Student: The target is a redoxin domain-containing protein from Cellulomonadaceae.

Target sequence: MIALGQRAPLVRLTDTRGTPADVGAPGGPALVVFLPAAFTPVCSGELAGLRRVLPRVREAGAEVLAVACDSMFALRTWAEQEGLGEEPGLRVLSDFWPHGAASRAYEAFAAAAGTSTRASYLLDGDAVVRWSTRTAPGVARDLDEHADAVERLLVHGTGER

Starting minibinder: GFSEDEEKEYLAFKLLRAFRIMRRRGVRFDREFLEDYVEEAGGFARFVRDPEVLELREEFLDYAEEQFPDFDFRKYFRR

Computed backbone of the complex, before any changes:
């Protein structure tokens, strides 16, 4: 895992429509969520959890970037099947080619599986890692914990000044 | 470690396996989607050798040709 306080790598990916999307770019806070594989029960449950907490994340000023090593076409179909249309503040990004480029840069690639690990990073507006979590294979992440982390960043980052 | 051709065949495998999963979930595809999908898979492997990848490829082609018999999906795998 990239350590707290370090600047996250900048990696350009594409979303499910082929539109460029940067992971680790300066700007606003971002919740970067690596997903091992589309079309699996745990990842589908995590995507549903991200959608459920998205209003809290957006109110706190952050966007969600869900990243998986699947083709953008497969991710598009999967996201649509899971009920994700165009949702402002949540993008699903393909890390398929070069295979795992963002996952590797974020120390979130399982080489034996050829997929991302279940790692999440909260980046502030300077792309600095402010929070992270990781679960074992097959163990779903707690998306309320993700939203809690974003809300804590908002309070800290928007202090009285 | 994979040679470049082995890596490309592996990526084609991931695409074709994902398609099988989508089919089993009842997803319906228009021709434009199938054309884009096969073009990407063909871009990674034209000379598939692994029997499992060959089986997945034929499943894709059989479905696509049944749905859109006037389009040449096999061109993306020809030498």
């Amino acid at each position: 895992m990239i350590a707290l306080g370090q600047r996250a790598p900048l990696v350009r990916l594409t979303d499910t429509r082929g539109t460029p999307a940067d992971v680790g770019a300066p700007g606003g806070p971002a919740l970067v969520v690596f997903l091992p594989a589309a079309f699996t029960p745990v990842c589908s449950g995590e995507l549903a959890g991200l959608r459920r907490v998205l209003p809290r994340v957006r109110e706190a000023g952050a966007e969600v970037l869900a990243v998986a090593c699947d083709s953008m076409f497969a991710l598009r179909t999967w996201a649509e099947q899971e009920g994700l249309g165009e949702e402002p503040g949540l993008r699903v990004l393909s890390d398929f080619w070069p295979h795992g480029a963002a996952s590797r840069a974020y120390e979130a690639f399982a080489a034996a599986a050829g997929t991302s690990t279940r790692a999440s990073y909260l980046l502030d507006g300077d792309a600095v890692v402010r929070w992270s979590t990781r679960t074992a294979p097959g163990v779903a992440r707690d998306l309320d914990e993700h939203a809690d982390a974003v809300e804590r960043l908002l309070v800290h980052g928007t202090g009285e000044r | 470690g994979f040679s470049e051709d082995e890596e490309k065949e592996y990526l084609a495998f991931k695409l074709l396996r994902a398609f099988r999963i989508m089919r089993r979930r009842g997803v319906r595809f228009d021709r434009e989607f199938l054309e884009d999908y096969v073009e990407e898979a063909g871009g990674f492997a034209r000379f598939v050798r692994d029997p499992e990848v060959l089986e997945l490829r034929e499943e894709f082609l059989d479905y696509a040709e049944e749905q859109f018999p006037d389009f040449d999906f096999r061109k993306y795998f020809r030498r």

Tutor: The structures and effects here come from a prediction model and may not reflect real binding.

Student: What does p.Leu15Gly/p.Arg25Asn do to affinity?

Tutor: It is predicted to reduce it sharply, leaving no reliable bound pose. In the binder's first helix, Leu15 packed against target Phe96, while Arg25 lay against target Phe39, hydrogen-bonded to its backbone and formed a salt bridge with Glu82. Glycine has no side chain to pack, and asparagine lacks arginine's reach and charge, so either could be responsible.

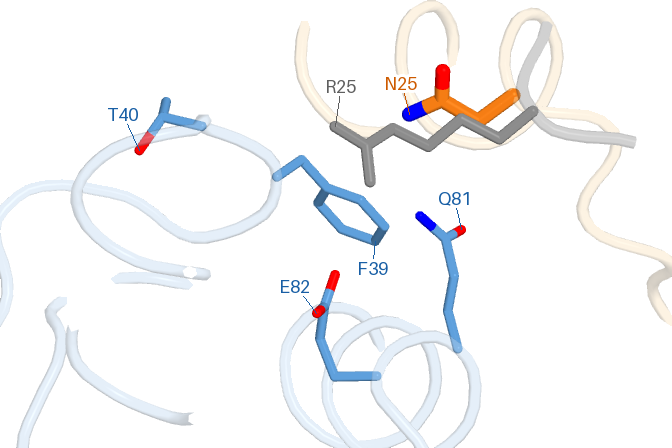
Binder p.Arg25Asn near target Phe39, Gln81 and Glu82, with the old side chain gray, the new one orange and target residues blue. Here and below, any dashes link polar atoms that lie close in one sampled model; some don't hold up in repeat predictions, and the text doesn't count them.

Student: Compared with the running best, does p.Leu11Ala/p.Asp36Glu improve binding?

Tutor: No, predicted binding declines. Leu11, in the first helix, touched target Phe96, Trp97 and His99; the smaller alanine misses His99. Position 36, in the second helix, meets target Phe73 either way. Hydrogen bonds from binder Lys14 to target Gly114 and from binder Glu40 to target Ser71 also disappear, although binder Lys8 gains contact with target Trp97.

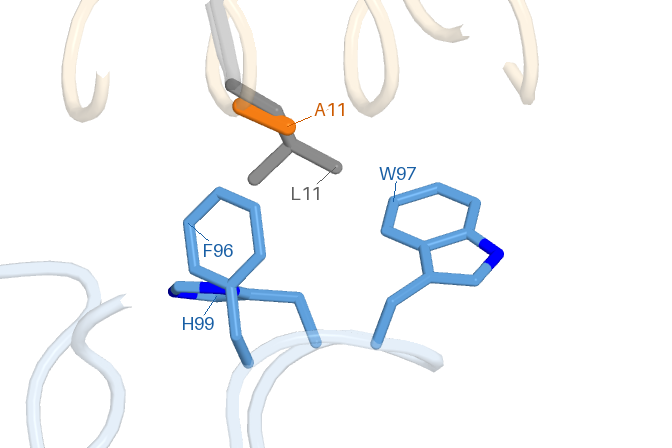
Binder p.Leu11Ala beside target Phe96, Trp97 and His99.

Student: What is the expected outcome of p.Val27Tyr/p.Tyr37Ile?

Tutor: Probably much diminished binding, with no dependable placement on the target. The binder's loop residue Val27 rested on target Thr77 and Gln81, and its second-helix Tyr37 on target Phe73. A large ring might crowd the loop, or isoleucine might poorly replace an aromatic partner.

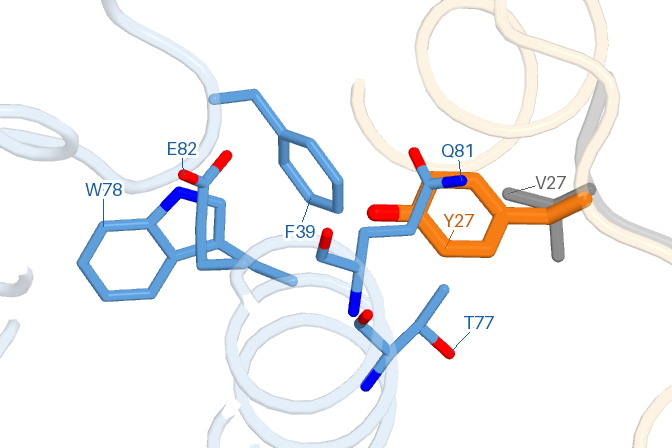
Binder p.Val27Tyr, overlaid on the earlier design's pose, near target Thr77, Trp78 and Gln81.

Student: Would I regret ordering p.Tyr10Phe/p.Glu40Leu?

Tutor: Not on this prediction: binding improves, and this becomes the running best. Tyr10, in the first helix, only grazed target His99, Ala113 and Gly114, whereas phenylalanine settles against Gly114. In the second helix, Leu40 gives up glutamate's hydrogen bond to target Ser71 but stays on Phe73. Greasier side chains may suit both spots, even though binder Arg25 loses its salt bridge and Val27 its contact with target Gln81.

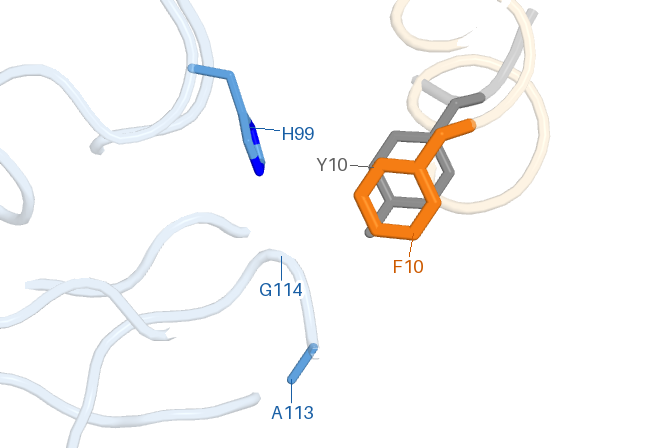
Binder p.Tyr10Phe beside target His99, Ala113 and Gly114.

Student: Is the effect of p.Leu11Tyr/p.Leu15Ile positive, negative or null?

Tutor: Strongly negative in the model. Tyr11 keeps target Trp97 and His99 but loses Phe96, which Ile15 still touches. Both new side chains can pack against rings, so leucine's particular shape may matter here.

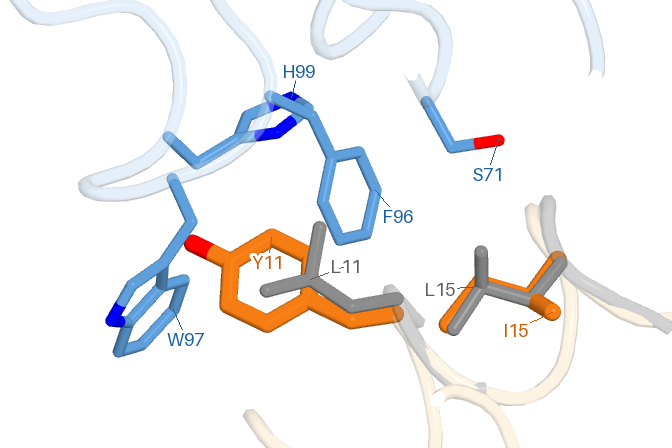
Binder p.Leu11Tyr/p.Leu15Ile near target Phe96, Trp97 and His99.

Student: What's the effect of p.Glu7Ile/p.Leu15Phe?

Tutor: Negative, and the predicted drop is large. Glu7, in the first helix, skimmed target His99 and Arg104; isoleucine makes no lasting contact. Phe15 reaches beyond target Phe96 to Ser71 and Phe73, but binder Phe44 loses target Trp97 and binder Arg25 stops packing on target Gln81. The larger ring may unsettle the fit.

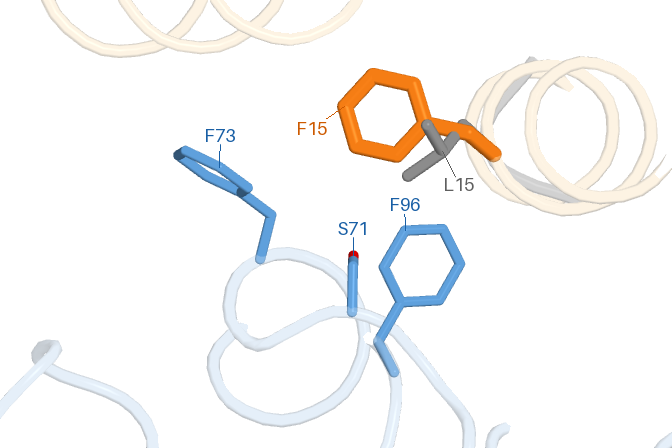
Binder p.Leu15Phe beside target Ser71, Phe73 and Phe96.

Student: What does p.Leu11Tyr/p.Lys14Val do to affinity?

Tutor: It lowers predicted affinity greatly, and no convincing complex forms. Besides replacing Leu11 again, this candidate removes the first helix's Lys14, which lay along target His99 and hydrogen-bonded to the Gly114 backbone. Valine's short, nonpolar side chain cannot supply that bond.

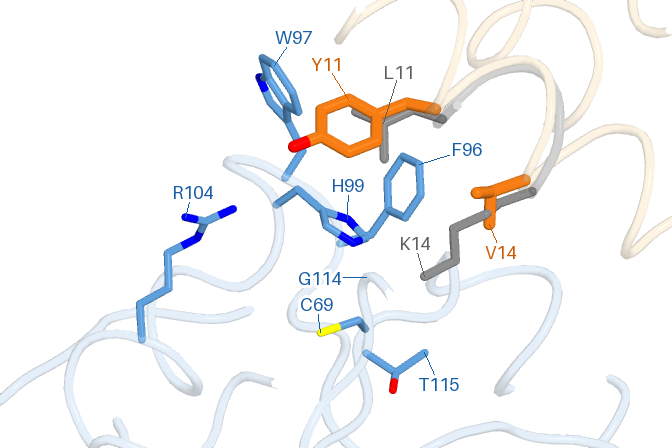
Binder p.Leu11Tyr/p.Lys14Val near target Phe96, Trp97, His99 and Gly114.

Student: Does p.Phe10Tyr/p.Asp36Glu bind better than the running best?

Tutor: No, modelled binding is weaker. Tyr10 trades packing on target Gly114 for a hydrogen bond to the Ala113 backbone, while Glu36 stays on target Phe73. A new hydrogen bond need not pay off, since a polar group must shed water to form it. Still, Glu36 also featured in an earlier decline and could be the cause.

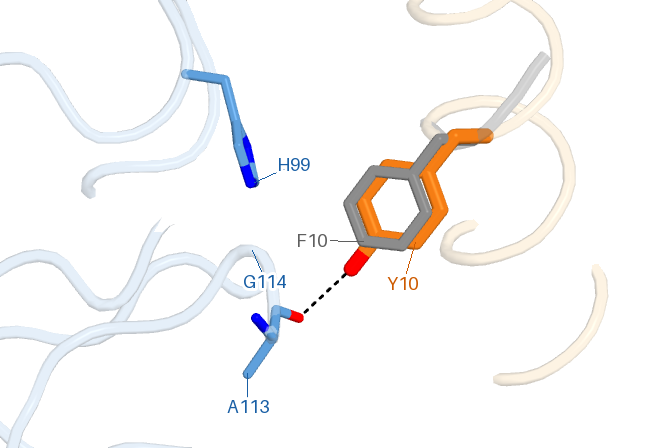
Binder p.Phe10Tyr beside target His99, Ala113 and Gly114.

Student: What should I expect from p.Leu15Glu/p.Arg25Gln?

Tutor: Probably far poorer binding; the model finds no trustworthy pose. Glutamate puts a charge where Leu15 met target Phe96. Glutamine shortens and neutralizes Arg25, which in the running best packs against target Phe39 and Gln81 and hydrogen-bonds with the latter. Both changes plausibly hurt.

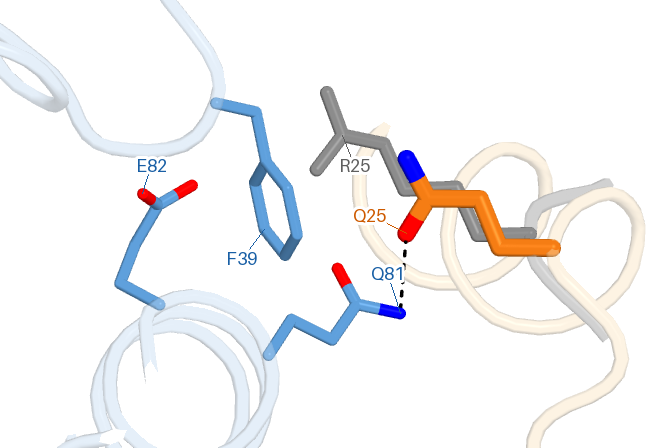
Binder p.Arg25Gln near target Phe39, Gln81 and Glu82.

Student: Is p.Val27Ala an order I'd regret?

Tutor: No, it is predicted to improve binding, and it carries forward as the running best. Valine packed on target Thr77, while alanine just brushes Thr77 and Gln81. Binder Arg25 stops packing on Gln81 but recovers its salt bridge with target Glu82, and binder Phe10 gains target His99. A smaller loop residue may let the first helix sit better.

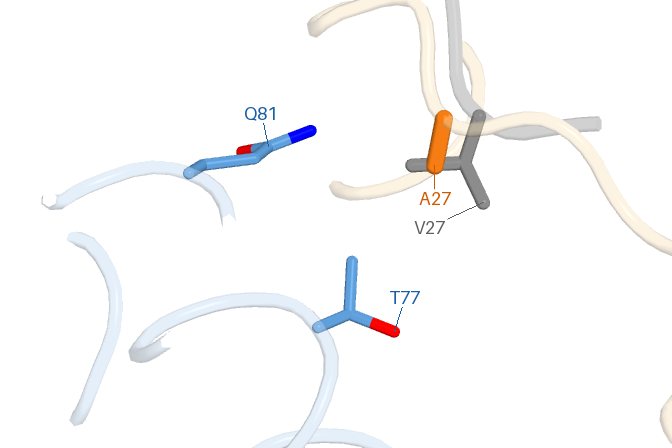
Binder p.Val27Ala beside target Thr77 and Gln81.

Student: Is p.Phe13Gly/p.Ala18Thr positive, negative or null for affinity?

Tutor: About null, as computed, so the running best stays. Both sit in the first helix. Position 13 has no sustained target contact with either residue. Ala18 grazed target Ala74 and threonine packs on target Phe39, but binder Phe10 loses target His99, perhaps offsetting that gain.

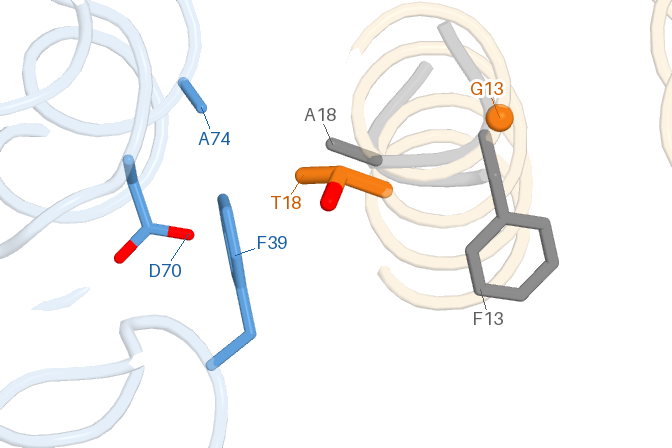
Binder p.Phe13Gly/p.Ala18Thr with target Phe39, Asp70 and Ala74.

Student: And the effect of p.Glu7Arg?

Tutor: Negative, the model says. Glutamate lightly touched target His99; arginine holds no contact, and binder Phe10 loses His99 too. With target Arg104 nearby, reversing the charge may introduce repulsion.

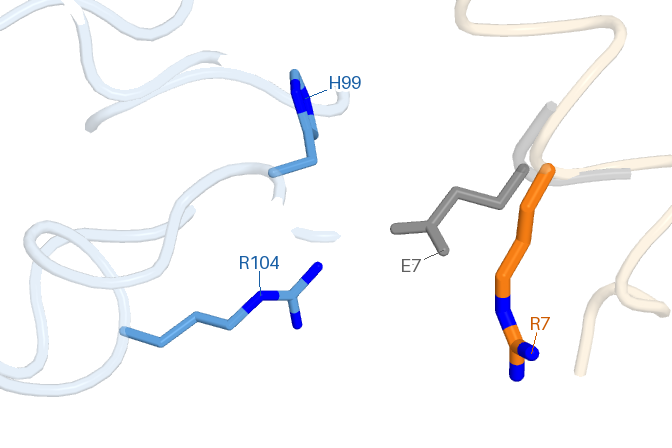
Binder p.Glu7Arg near target His99 and Arg104.

Student: What happens to affinity with p.Leu11Ala/p.Leu61Phe?

Tutor: It is expected to fall steeply. Alanine again keeps target Phe96 and Trp97 but loses His99. Position 61, in the third helix, stays off the target before and after. Any effect there might come through the binder's own fold, which these contacts cannot show.

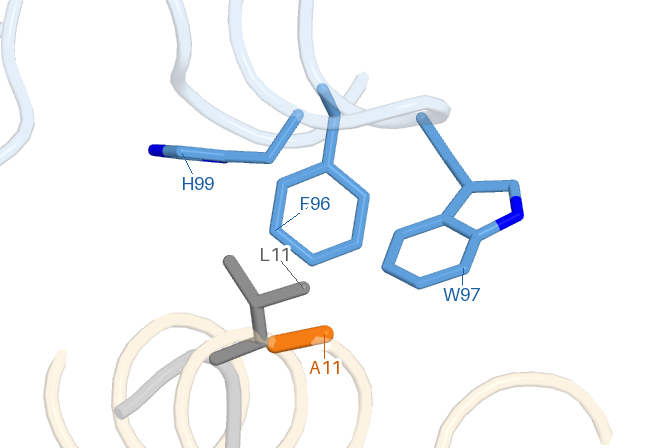
Binder p.Leu11Ala beside target Phe96, Trp97 and His99.

Student: Does p.Leu11Ile/p.Ala27Leu improve on the running best?

Tutor: No, predicted binding declines severely, with no well-defined pose. Isoleucine branches closer to the backbone than leucine and may fit target Phe96, Trp97 and His99 poorly. Leu27 adds bulk near target Thr77 and Gln81, where shrinking the side chain had helped.

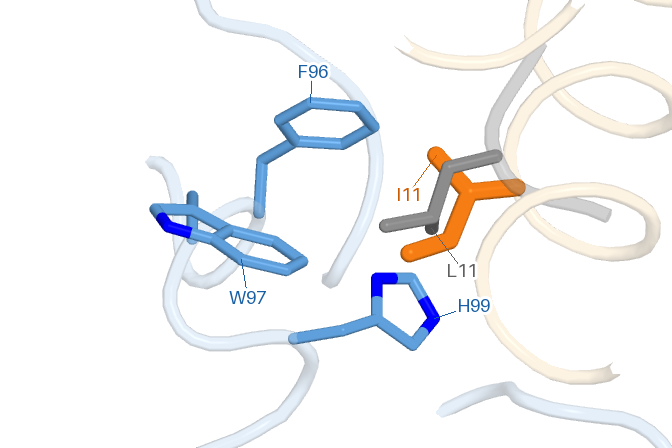
Binder p.Leu11Ile beside target Phe96, Trp97 and His99.

Student: What outcome is expected for p.Phe33Met?

Tutor: Probably much weaker binding. In the second helix, methionine still touches target Phe73 as phenylalanine did, but binder Phe10 loses target His99 and binder Arg25 its salt bridge. A rigid ring may position the binder in a way that a flexible chain cannot.

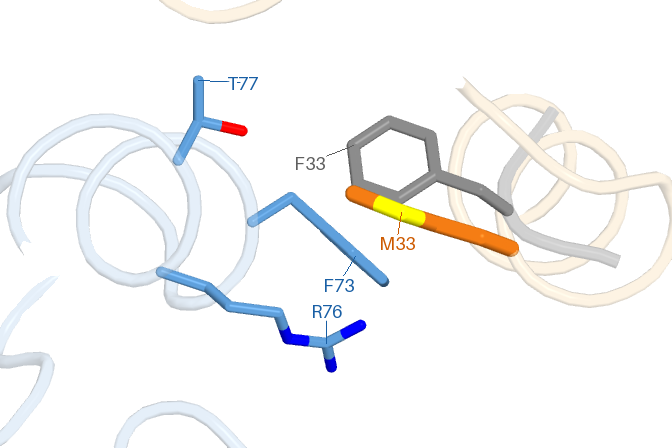
Binder p.Phe33Met near target Phe73, Arg76 and Thr77.

Student: Would ordering p.Asp36Gly/p.Phe47Asp be a mistake for binding?

Tutor: No, computed binding improves, making this the running best. Asp36 packed on target Phe73, which glycine hardly reaches, and binder Met22 gains target Ala74. Loop position 47 has no persistent target contact either way. Removing a carboxylate from beside an aromatic ring may help, but neither substitution is tested alone.

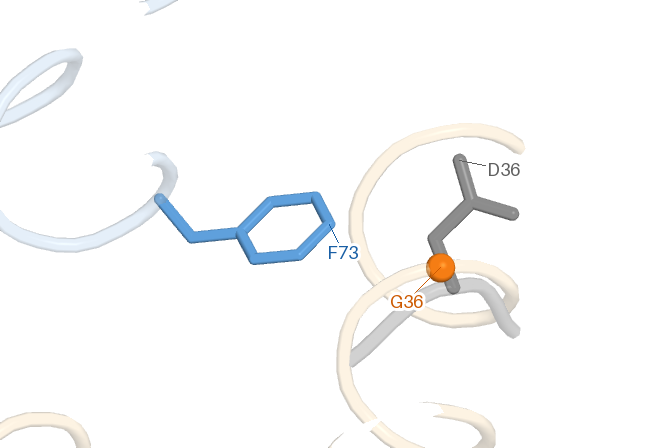
Binder p.Asp36Gly beside target Phe73.

Student: Is the effect of p.Ile21Asn/p.Met22Pro positive, negative or null?

Tutor: Heavily negative in the prediction, which yields no credible complex. These first-helix residues both covered target Phe39, and Met22 also met Ala74 and Thr77. Asparagine is a polar replacement at a greasy contact, and proline tends to break helices.

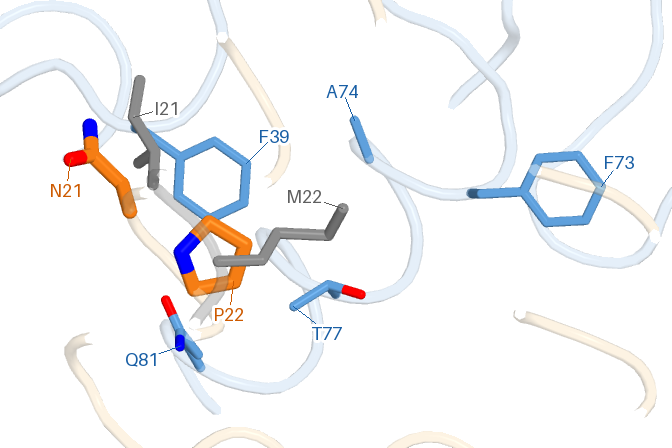
Binder p.Ile21Asn/p.Met22Pro near target Phe39, Ala74 and Thr77.

Student: What does p.Phe33Val do to binding?

Tutor: Negative, by a wide predicted margin. Valine scarcely reaches target Phe73, where phenylalanine packed. Since methionine keeps that contact and also fares badly, the ring itself seems important.

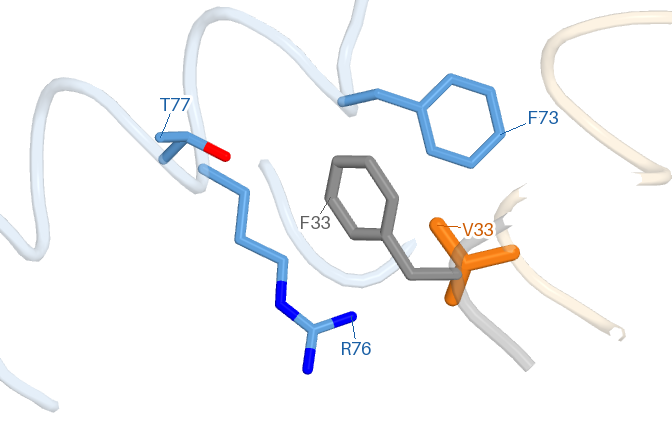
Binder p.Phe33Val near target Phe73, Arg76 and Thr77.

Student: Which design comes out best overall?

Tutor: The one carrying p.Tyr10Phe/p.Val27Ala/p.Asp36Gly/p.Glu40Leu/p.Phe47Asp. It is predicted to bind far better than the start, and its interface is modelled with confidence.

Final sequence: GFSEDEEKEFLAFKLLRAFRIMRRRGARFDREFLEGYVELAGGFARDVRDPEVLELREEFLDYAEEQFPDFDFRKYFRR

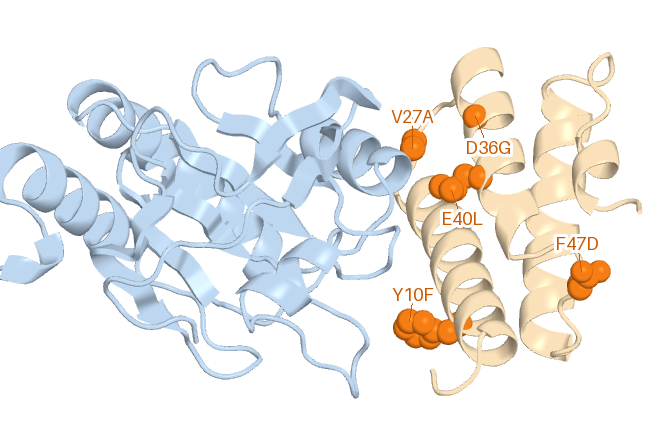
The final complex, with the target pale blue, the binder pale orange and side chains that differ from the start as orange spheres.

Student: So what does this target want from a binder?

Tutor: The predictions favor close hydrophobic packing on its aromatic residues. Binder Leu11, Leu15 and Phe44 cover target Phe96, with Leu11 and Phe44 also meeting Trp97. Binder Ile21 and Met22 cover target Phe39. Binder Phe33, Tyr37 and Leu40 gather around target Phe73, and binder Phe10 rests on target His99 and Gly114.

They also favor two long, positive side chains: binder Lys14, bonding to the target's Gly114 backbone, and binder Arg25, engaging target Gln81 and Glu82. Small residues appear to suit binder positions 27 and 36.

The predictions argue against replacing either leucine at 11 and 15, adding bulk at 27, putting polar or helix-breaking residues at 21 and 22, placing arginine at 7, or removing the ring at 33. The evidence is most direct for binder positions 7, 27 and 33, which are changed singly; the rest is inferred from paired substitutions and modelled contacts.